The target was a DUF4242 domain-containing protein from Burkholderiales, possibly a single domain of a longer chain. Its binding site combined a helical stretch with neighboring loops and strands, and the binder was a 113-residue nanobody.

Target sequence: MAQQRFVIEREIPGASQMSAEQLRDASRKSNAVLKSMGTDIQWVQSYVAGDKIYCVYNATSESLIREHAQKSGFPANRITPVAAMLDPTTAFNSK

Starting nanobody: QVQLQESGGGLVQAGGSLRLSCAASGNSSSFNVVGWYRQAPGKEREFVAAITNKGKTYYADSVKGRFTISRDNAKNTVYLQMNSLKPEDTAVYYCASAYGVYWGQGTQVTVSS

Here is the predicted structure of the unmutated complex.
């Protein structure tokens, strides 16, 4: 089954005021849930900004993203499939 | 470890008031942001209110003007004053740290019409 990348927006009032300890504990909980769910879902990276956490995951379906959120107790307010990834090296891609 | 204990729930008639408390144990940095959530039967858990260690507050639209969150940092306790209660406020109320890593056991709030 093909993996797809997703951006998840999580509305977390006060997210940017969370302590390093709070972020570590949240990360540990996410990892424990992902371990129980197997290899069809992977956490790539997350960005804490303002009152949101923007999470990047690979998964074979959007429903796995929702399952992870339910098991973690984390919100998944918006889940958007990634159409493209860009970085400075994209300027040098040949078609 | 972080432990959270809610209290103050109960049965109240519509228009009434309740004050919930969330007593927390652990390092104070574990409580920089603390929130209240609620879950009614058959519904997903929803955000109610949150407060930062500096006193900034956040409210769900459905409770603005009726609920007030506050904290006493010396007691490691967060409070939710709920006024003008409505039957739709009936739920189990949970306090949470680290946006749901640590949850209390919950306290039932029932608002009768």
């Amino acid at each position: 089954m093909a993996q797809q990348r997703f951006v998840i927006e999580r509305e977390i009032p006060g997210a940017s005021q969370m302590s390093a300890e709070q972020l570590r504990d949240a990360s540990r909980k996410s990892n424990a849930v992902l371990k129980s769910m197997g290899t069809d879902i992977q956490w790539v990276q997350s960005y804490v900004a303002g009152d949101k956490i923007y999470c990047v995951y690979n998964a074979t379906s959007e429903s796995l993203i929702r399952e992870h959120a339910q098991k973690s107790g984390f919100p998944a307010n918006r889940i958007t499939p990634v159409a493209a990834m860009l970085d400075p090296t994209t300027a040098f891609n040949s078609k | 470890q972080v432990q959270l204990q809610e209290s103050g729930g109960g049965l109240v008639q519509a228009g009434g008031s309740l004050r919930l408390s969330c007593a927390a144990s652990g390092n104070s940095s574990s409580f920089n942001v603390v929130g209240w959530y609620r879950q009614a039967p058959g519904k997903e858990r929803e955000f109610v209110a949150a407060i930062t260690n500096k006193g900034k507050t956040y409210y769900a639209d459905s409770v603005k003007g009726r609920f007030t969150i506050s904290r006493d940092n010396a007691k490691n306790t967060v409070y939710l004053q709920m006024n003008s209660l409505k039957p739709e406020d009936t739920a189990v109320y949970y306090c949470a740290s680290a946006y749901g890593v640590y949850w209390g056991q919950g306290t039932q709030v029932t608002v009768s019409s």

Residues are numbered sequentially along each chain, without an antibody numbering scheme. All structures and binding outcomes here were computed, and none was measured.

In the starting model, the nanobody's CDR1 loop met target Gly14, Gln17, Met18, Ser19, Glu21 and Gln22. CDR2 and framework Phe47 lay around target Pro13 to Gln17, while CDR3 reached target Ile12, Ile53, Phe74 and the helix bearing Asp25, Ala26 and Lys29. Each round made two substitutions in the reference, the best nanobody so far, and they were carried forward only if predicted binding improved.

In round 1, the variant with p.Thr52Ser and p.Val101Leu had an estimated affinity far below that of the starting design. Thr52 in CDR2 had rested against target Gln17, and Val101 in CDR3 against target Asp25, Ala26, Lys29 and Phe74. The variant could not be placed reliably on the target, leaving it unclear which of these conservative changes mattered.

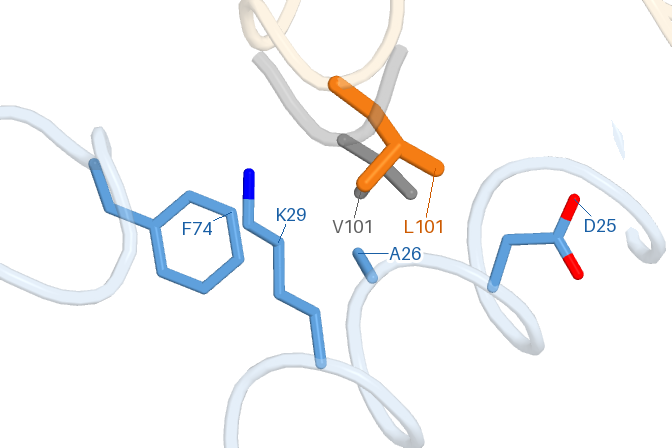
Close-up of p.Val101Leu with target Asp25, Ala26, Lys29 and Phe74, showing the old side chain in gray, the new one in orange and target residues in blue. Here and below, any dashes link polar atoms that lie close in one sampled model; the text follows the consensus of the predictions, so the two can differ.

For round 2, modeling suggested that the binder gained affinity upon p.Phe31Tyr and p.Tyr99Met. Position 31 in CDR1 only grazed target Gln22 with either ring. Met99 in CDR3 kept the tyrosine's nonpolar partners, target Ile12, Met18, Ala26, Ile53 and Phe74, and binder Ala98 now reached target Met18. A flexible methionine may have fitted this hydrophobic pocket better than a rigid ring, although neither substitution was tested alone. This variant became the reference.

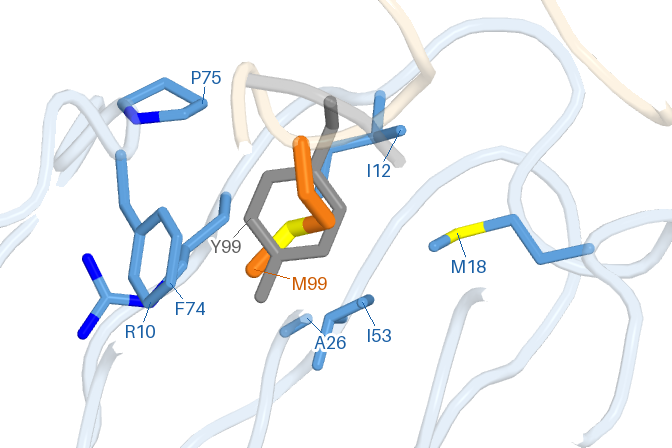
Close-up of p.Tyr99Met with target Arg10, Ile12, Met18, Ala26, Ile53, Phe74 and Pro75.

The predicted effect of p.Asn27Tyr and p.Val33Tyr in round 3 was a large reduction in binding. Both lay in CDR1, where Tyr27 gave up the asparagine's hydrogen bond to target Glu21. Tyr33 bonded to the backbone of target Pro13 but lost the valine's packing against Gln17 and Met18. Binder Ser29 and Tyr58 also lost hydrogen bonds. Although others formed, the bulky rings may have unseated the loop.

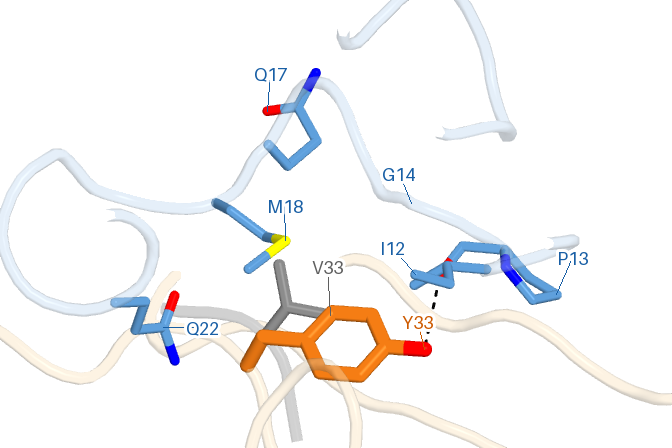
Close-up of p.Val33Tyr with target Ile12, Pro13, Gly14, Gln17, Met18 and Gln22.

Carrying p.Ser29Lys and p.Val33Ser, the round 4 binder was expected to attach much less firmly. Binder Ser29 had hydrogen-bonded to target Ser19 and Glu21, while Val33 had covered target Gly14, Gln17 and Met18. No dependable complex emerged. Serine offers little nonpolar surface in place of valine, but the long lysine could also have been responsible.

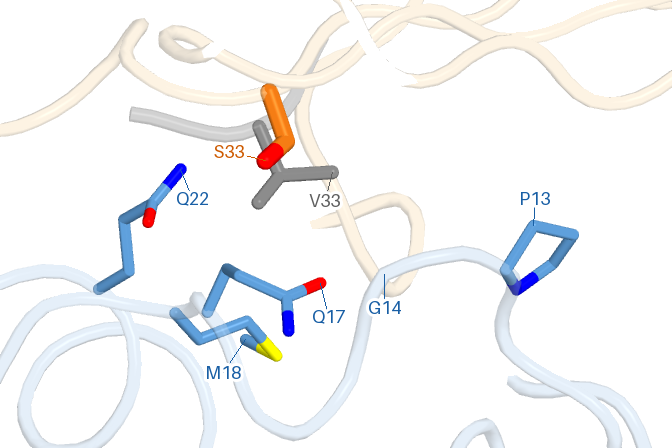
Close-up of p.Val33Ser with target Pro13, Gly14, Gln17, Met18 and Gln22.

Round 5 introduced p.Ser30Gly and p.Tyr102Phe, giving a binder predicted to be on par with the reference. Gly30 in CDR1 exchanged the serine's hydrogen bonds to target Glu21 and Gln22 for a backbone bond to Ser19. Phe102 in CDR3 still lay against target Asp25, without the tyrosine's hydrogen bond. Both hydroxyl groups therefore seemed dispensable, but the reference stayed unchanged.

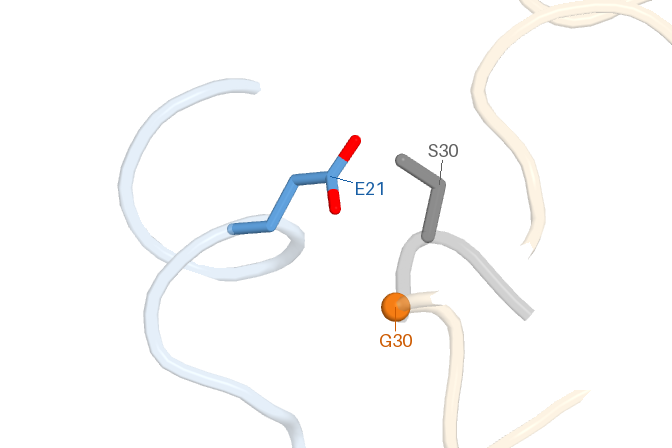
Close-up of p.Ser30Gly with target Glu21, the old binder laid onto the new pose.

In round 6, the affinity of the p.Tyr58Arg and p.Tyr102Ser variant was estimated to be much lower than that of the reference. Tyr58 in CDR2 had packed against target Pro13, Gly14 and Asp51 and hydrogen-bonded to the last, while Tyr102 had met target Asp25. The binding mode became uncertain, perhaps because both aromatic surfaces were removed at once.

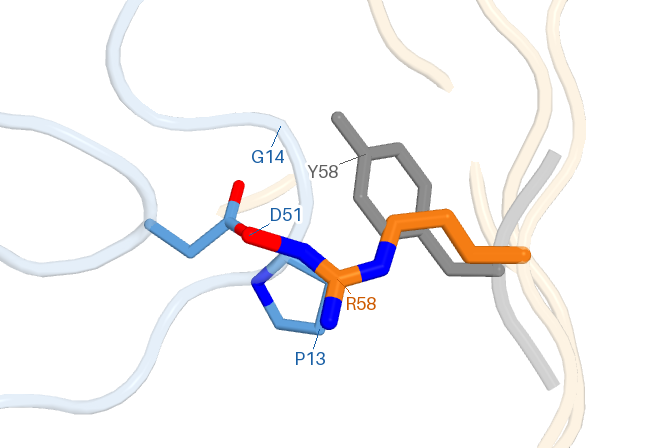
Close-up of p.Tyr58Arg with target Pro13, Gly14 and Asp51.

Modeling of round 7 suggested that, upon p.Val33Arg and p.Ala98Leu, the binder lost much of its affinity. Val33 in CDR1 and Ala98 in CDR3 had both touched target Met18. No convincing arrangement was found for the variant, so crowding by the larger side chains around that methionine was plausible but could not be confirmed.

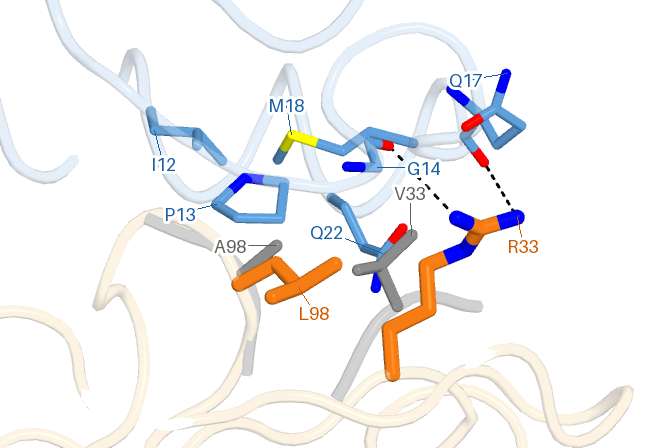
Close-up of p.Val33Arg and p.Ala98Leu with target Ile12, Pro13, Gly14, Gln17, Met18 and Gln22.

In round 8, the computed effect of p.Ser30Asp and p.Ala98Phe was a steep drop in binding. Aspartate put a negative charge where serine had hydrogen-bonded to target Glu21, and phenylalanine put a large ring where alanine had fitted against target Met18. Repulsion or crowding could have contributed, though the model gave no trustworthy contacts to distinguish them.

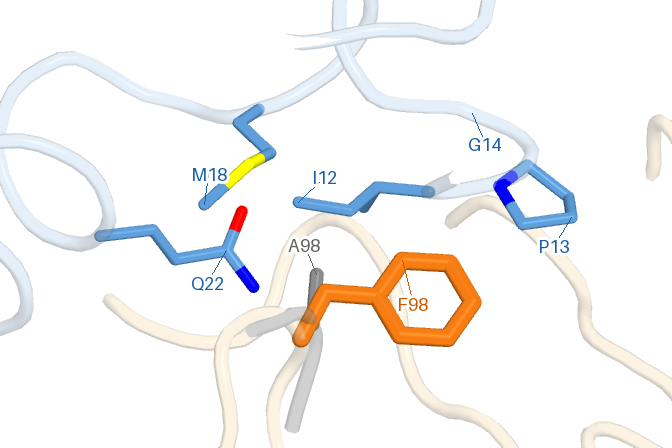
Close-up of p.Ala98Phe with target Ile12, Pro13, Gly14, Met18 and Gln22.

With p.Gly100Asp and p.Tyr102Ala, both in CDR3, the round 9 binder was predicted to attach less firmly. The backbone of Gly100 had hydrogen-bonded to target Lys29, whereas Asp100 only brushed that lysine despite its opposite charge. Ala102 no longer reached target Asp25, and the CDR1 hydrogen bonds rearranged. The lost backbone bond and the missing ring were both possible causes.

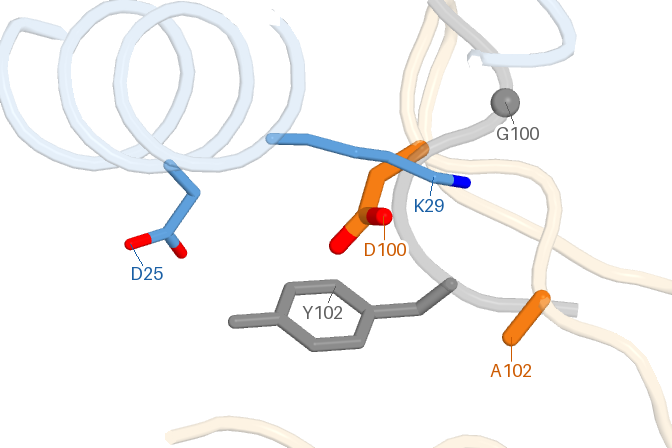
Close-up of p.Gly100Asp and p.Tyr102Ala with target Asp25 and Lys29.

Round 10 paired p.Tyr58Ile with p.Tyr102Arg, and the model indicated a far poorer binder. Ile58 kept contact with target Pro13 but lost Gly14 and Asp51. Arg102 formed a salt bridge with target Asp25, while binder Asn27 and Ser29 let go of target Glu21. An exposed charge pair competes with water, and this one apparently could not offset the losses.

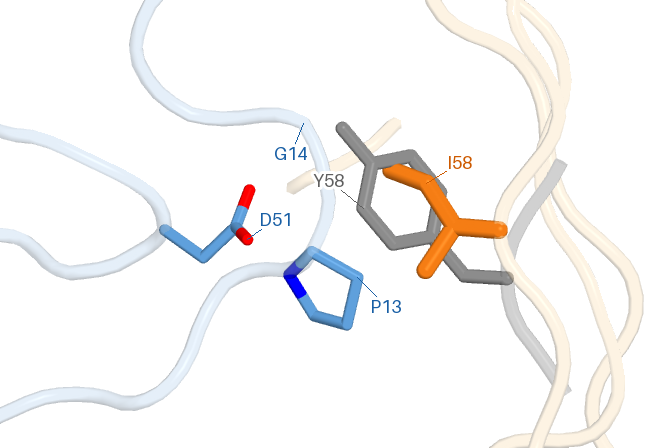
Close-up of p.Tyr58Ile with target Pro13, Gly14 and Asp51.

In round 11, the variant with p.Ser30Arg and p.Ala98Gly had a higher estimated affinity than the reference. Arg30 lost the serine's bond to target Glu21, kept the backbone bond to Gln22 and made a salt bridge with Asp25, despite lying near the target's positive Arg24 and Arg28. Gly98 only skimmed target Met18 and Gln22. Binder Val101 gained packing against target Lys29 and Phe74, while Tyr102 lost its bond to Asp25. The salt bridge or a resettled CDR3 may have helped, and both substitutions were carried forward.

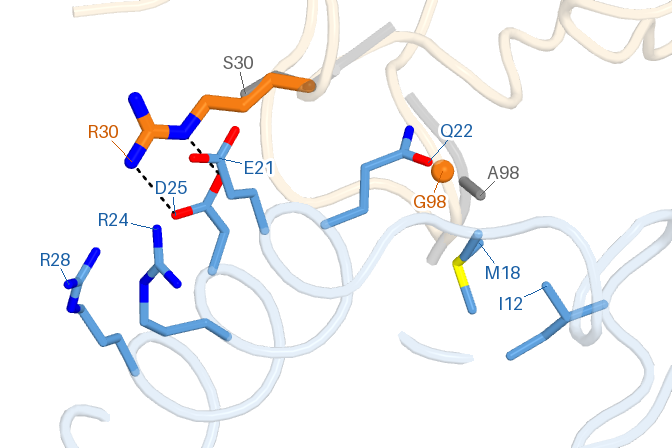
Close-up of p.Ser30Arg and p.Ala98Gly with target Ile12, Met18, Glu21, Gln22, Arg24, Asp25 and Arg28.

For round 12, modeling suggested that the binder gained affinity upon p.Arg30Tyr and p.Gly98Pro. Tyr30 lay against target Glu21, giving up both the salt bridge and the nearness to like charges. Pro98 packed against target Ile12 and Met18, which glycine had left largely uncovered. Binder Ser97 gained a hydrogen bond to target Gln22, and Asn32 one to the backbone of Gln17, although Met99 and Val101 shed some packing. Proline may have supplied compact nonpolar surface and stiffened CDR3, but its share could not be separated from the tyrosine's. This became the reference.

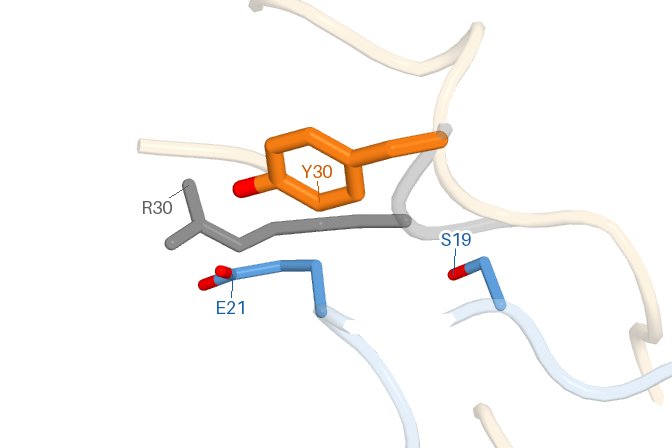
Close-up of p.Arg30Tyr with target Ser19 and Glu21, the old binder laid onto the new pose.

The predicted effect of p.Val33Ile and p.Val101Gln in round 13 was a large reduction in binding. Ile33 preserved the valine's contacts. Gln101 left target Lys29 for Ala26 and the backbone of Gln22, while binder Ser97 lost its bond to Gln22 and Tyr58 its hold on target Asp51. The polar glutamine may have shifted the interface, though isoleucine's extra bulk could not be excluded.

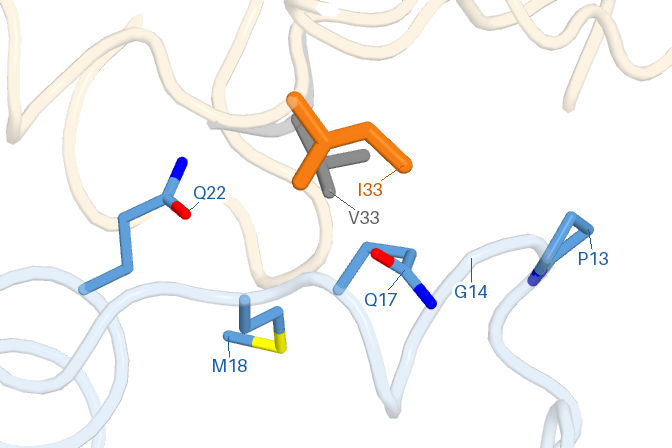
Close-up of p.Val33Ile with target Pro13, Gly14, Gln17, Met18 and Gln22.

Carrying p.Gly100Glu and p.Val101Ile, the round 14 binder was expected to attach less firmly. Glu100 replaced the backbone hydrogen bond to target Lys29 with a salt bridge, and Ile101 extended its packing from Lys29 to target Ser72 and Phe74. These apparently favorable contacts did not explain the decline. Glycine may have permitted a loop shape that other residues adopt less easily.

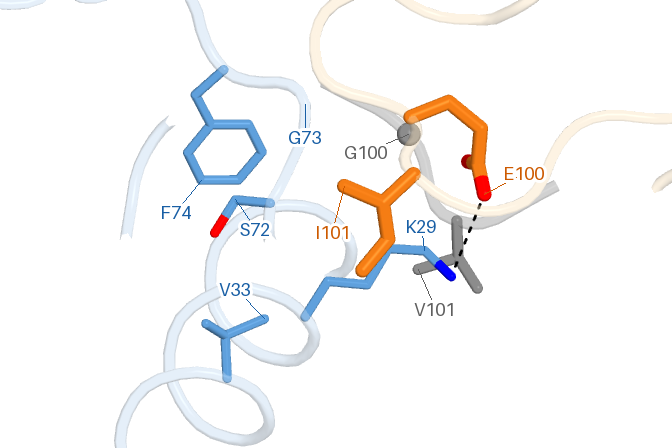
Close-up of p.Gly100Glu and p.Val101Ile with target Lys29, Val33, Ser72, Gly73 and Phe74, the old binder laid onto the new pose.

Round 15 combined p.Ser97Val and p.Gly100Thr in CDR3, yielding a much poorer predicted binder. Val97 touched target Gln22 but lacked the hydroxyl to bond with it, and Thr100 lay against target Asp25 instead of bonding to Lys29. Between them, binder Pro98 lost target Ile12 and Met18, suggesting that the branched side chains had distorted the loop.

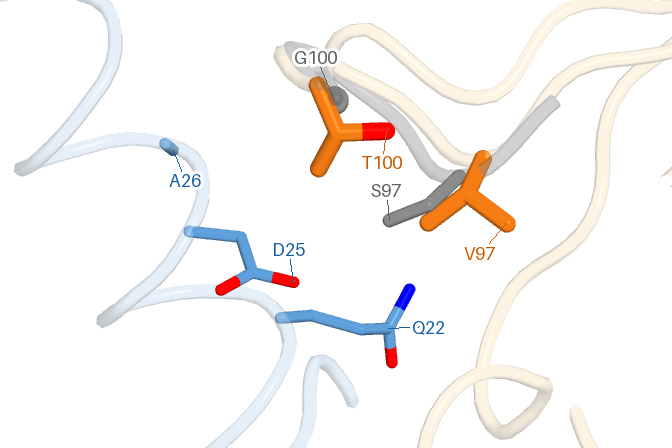
Close-up of p.Ser97Val and p.Gly100Thr with target Gln22, Asp25 and Ala26.

In round 16, the affinity of the p.Tyr58Arg and p.Ser97Glu variant was estimated to be far below that of the reference. Arg58 formed a salt bridge with target Asp51 and kept Pro13, but lost Gly14. Glu97 made only glancing contact with target Met18 and Gln22, and binder Pro98 slipped off target Ile12. Charged side chains seemed poor replacements for the flat ring and small hydroxyl.

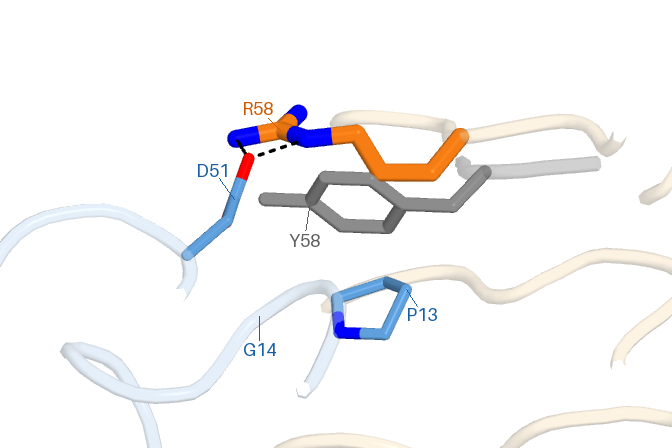
Close-up of p.Tyr58Arg with target Pro13, Gly14 and Asp51.

Modeling of round 17 suggested that the binder lost a great deal of affinity upon p.Ser97Arg and p.Met99Thr. Ser97 had bonded to target Gln22, and Met99 had filled the pocket of target Ile12, Ala26, Ile53 and Phe74. The variant had no reliable position on the target. Arginine may have been too large for its place, or threonine too short and polar for the pocket.

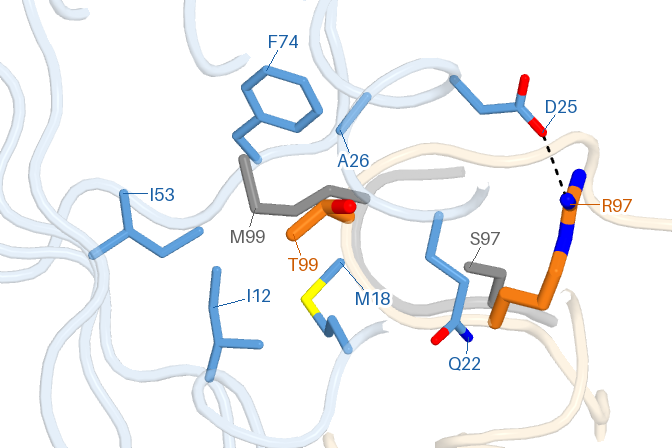
Close-up of p.Ser97Arg and p.Met99Thr with target Ile12, Met18, Gln22, Asp25, Ala26, Ile53 and Phe74.

In round 18, the computed effect of p.Tyr30Asp and p.Val33Gly was a sharp reduction in binding. Asp30 traded packing against target Glu21 for a hydrogen bond to Ser19, and Gly33 made no lasting contact. Binder Asn32, Ser97 and Pro98 also lost partners. Removing the valine probably left a gap over target Met18, and an acid near Glu21 may have added to the cost.

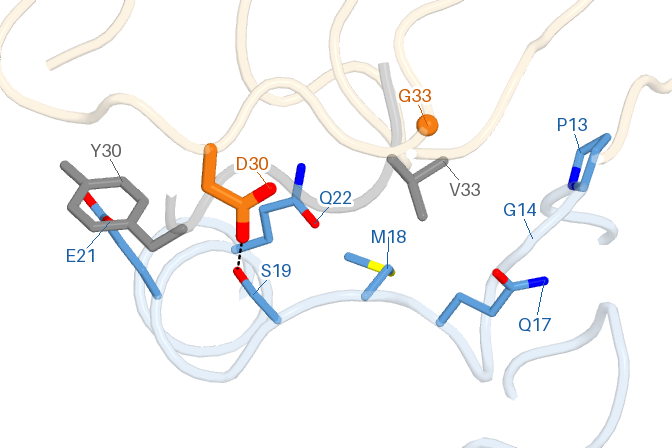
Close-up of p.Tyr30Asp and p.Val33Gly with target Pro13, Gly14, Gln17, Met18, Ser19, Glu21 and Gln22.

With p.Met99Ala and p.Val101Asp, the round 19 binder was predicted to attach less firmly. Ala99 reached only target Phe74, leaving Ile12, Ala26 and Ile53 uncovered. Asp101 stayed against target Lys29 and added a salt bridge, which apparently did not compensate for the emptied pocket.

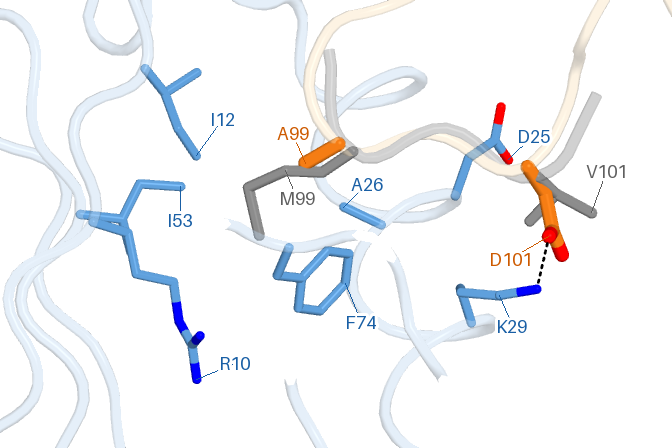
Close-up of p.Met99Ala and p.Val101Asp with target Arg10, Ile12, Asp25, Ala26, Lys29, Ile53 and Phe74.

The best design overall was the round 12 variant, which differed from the start by p.Ser30Tyr, p.Phe31Tyr, p.Ala98Pro and p.Tyr99Met. Its interface was modeled with confidence, and its predicted binding was far better than that of the starting nanobody.

Final nanobody: QVQLQESGGGLVQAGGSLRLSCAASGNSSYYNVVGWYRQAPGKEREFVAAITNKGKTYYADSVKGRFTISRDNAKNTVYLQMNSLKPEDTAVYYCASPMGVYWGQGTQVTVSS

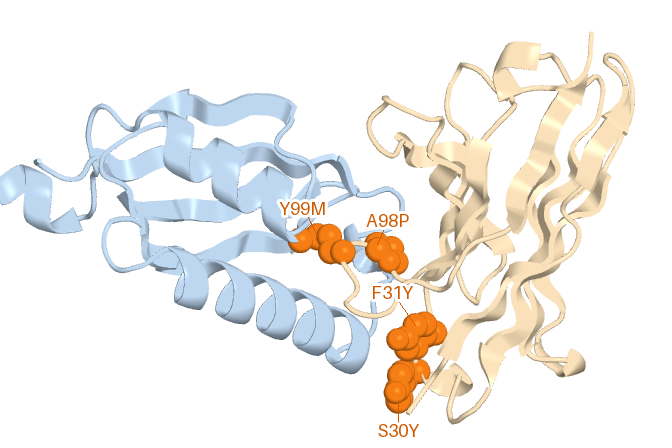
The whole final complex, with the target in pale blue, the binder in pale orange and side chains that differ from the start as orange spheres.

Because substitutions came in pairs, preferences at single positions remained inferences. The predictions favored a closely fitted nonpolar center: methionine at binder position 99 in the pocket of target Ile12, Ala26, Ile53 and Phe74, compact proline at 98 against target Ile12 and Met18, and valine at 33 over target Gly14, Gln17 and Met18. Around it, they favored binder Tyr58 across target Pro13, Gly14 and Asp51, a small hydrogen-bonding serine at 97 for target Gln22, and binder Gly100 and Val101 against target Lys29. Binder position 30 was more permissive, with tyrosine in the best design, and position 102 did best with an aromatic ring.

The predictions disfavored variants that replaced binder Val33 or Gly100, put bulky residues at 98, shortened the side chain at 99 or placed aspartate at 30, near target Glu21. They also gave little reward for salt bridges to target Asp25, Lys29 or Asp51 when these came at the expense of packing or a backbone hydrogen bond.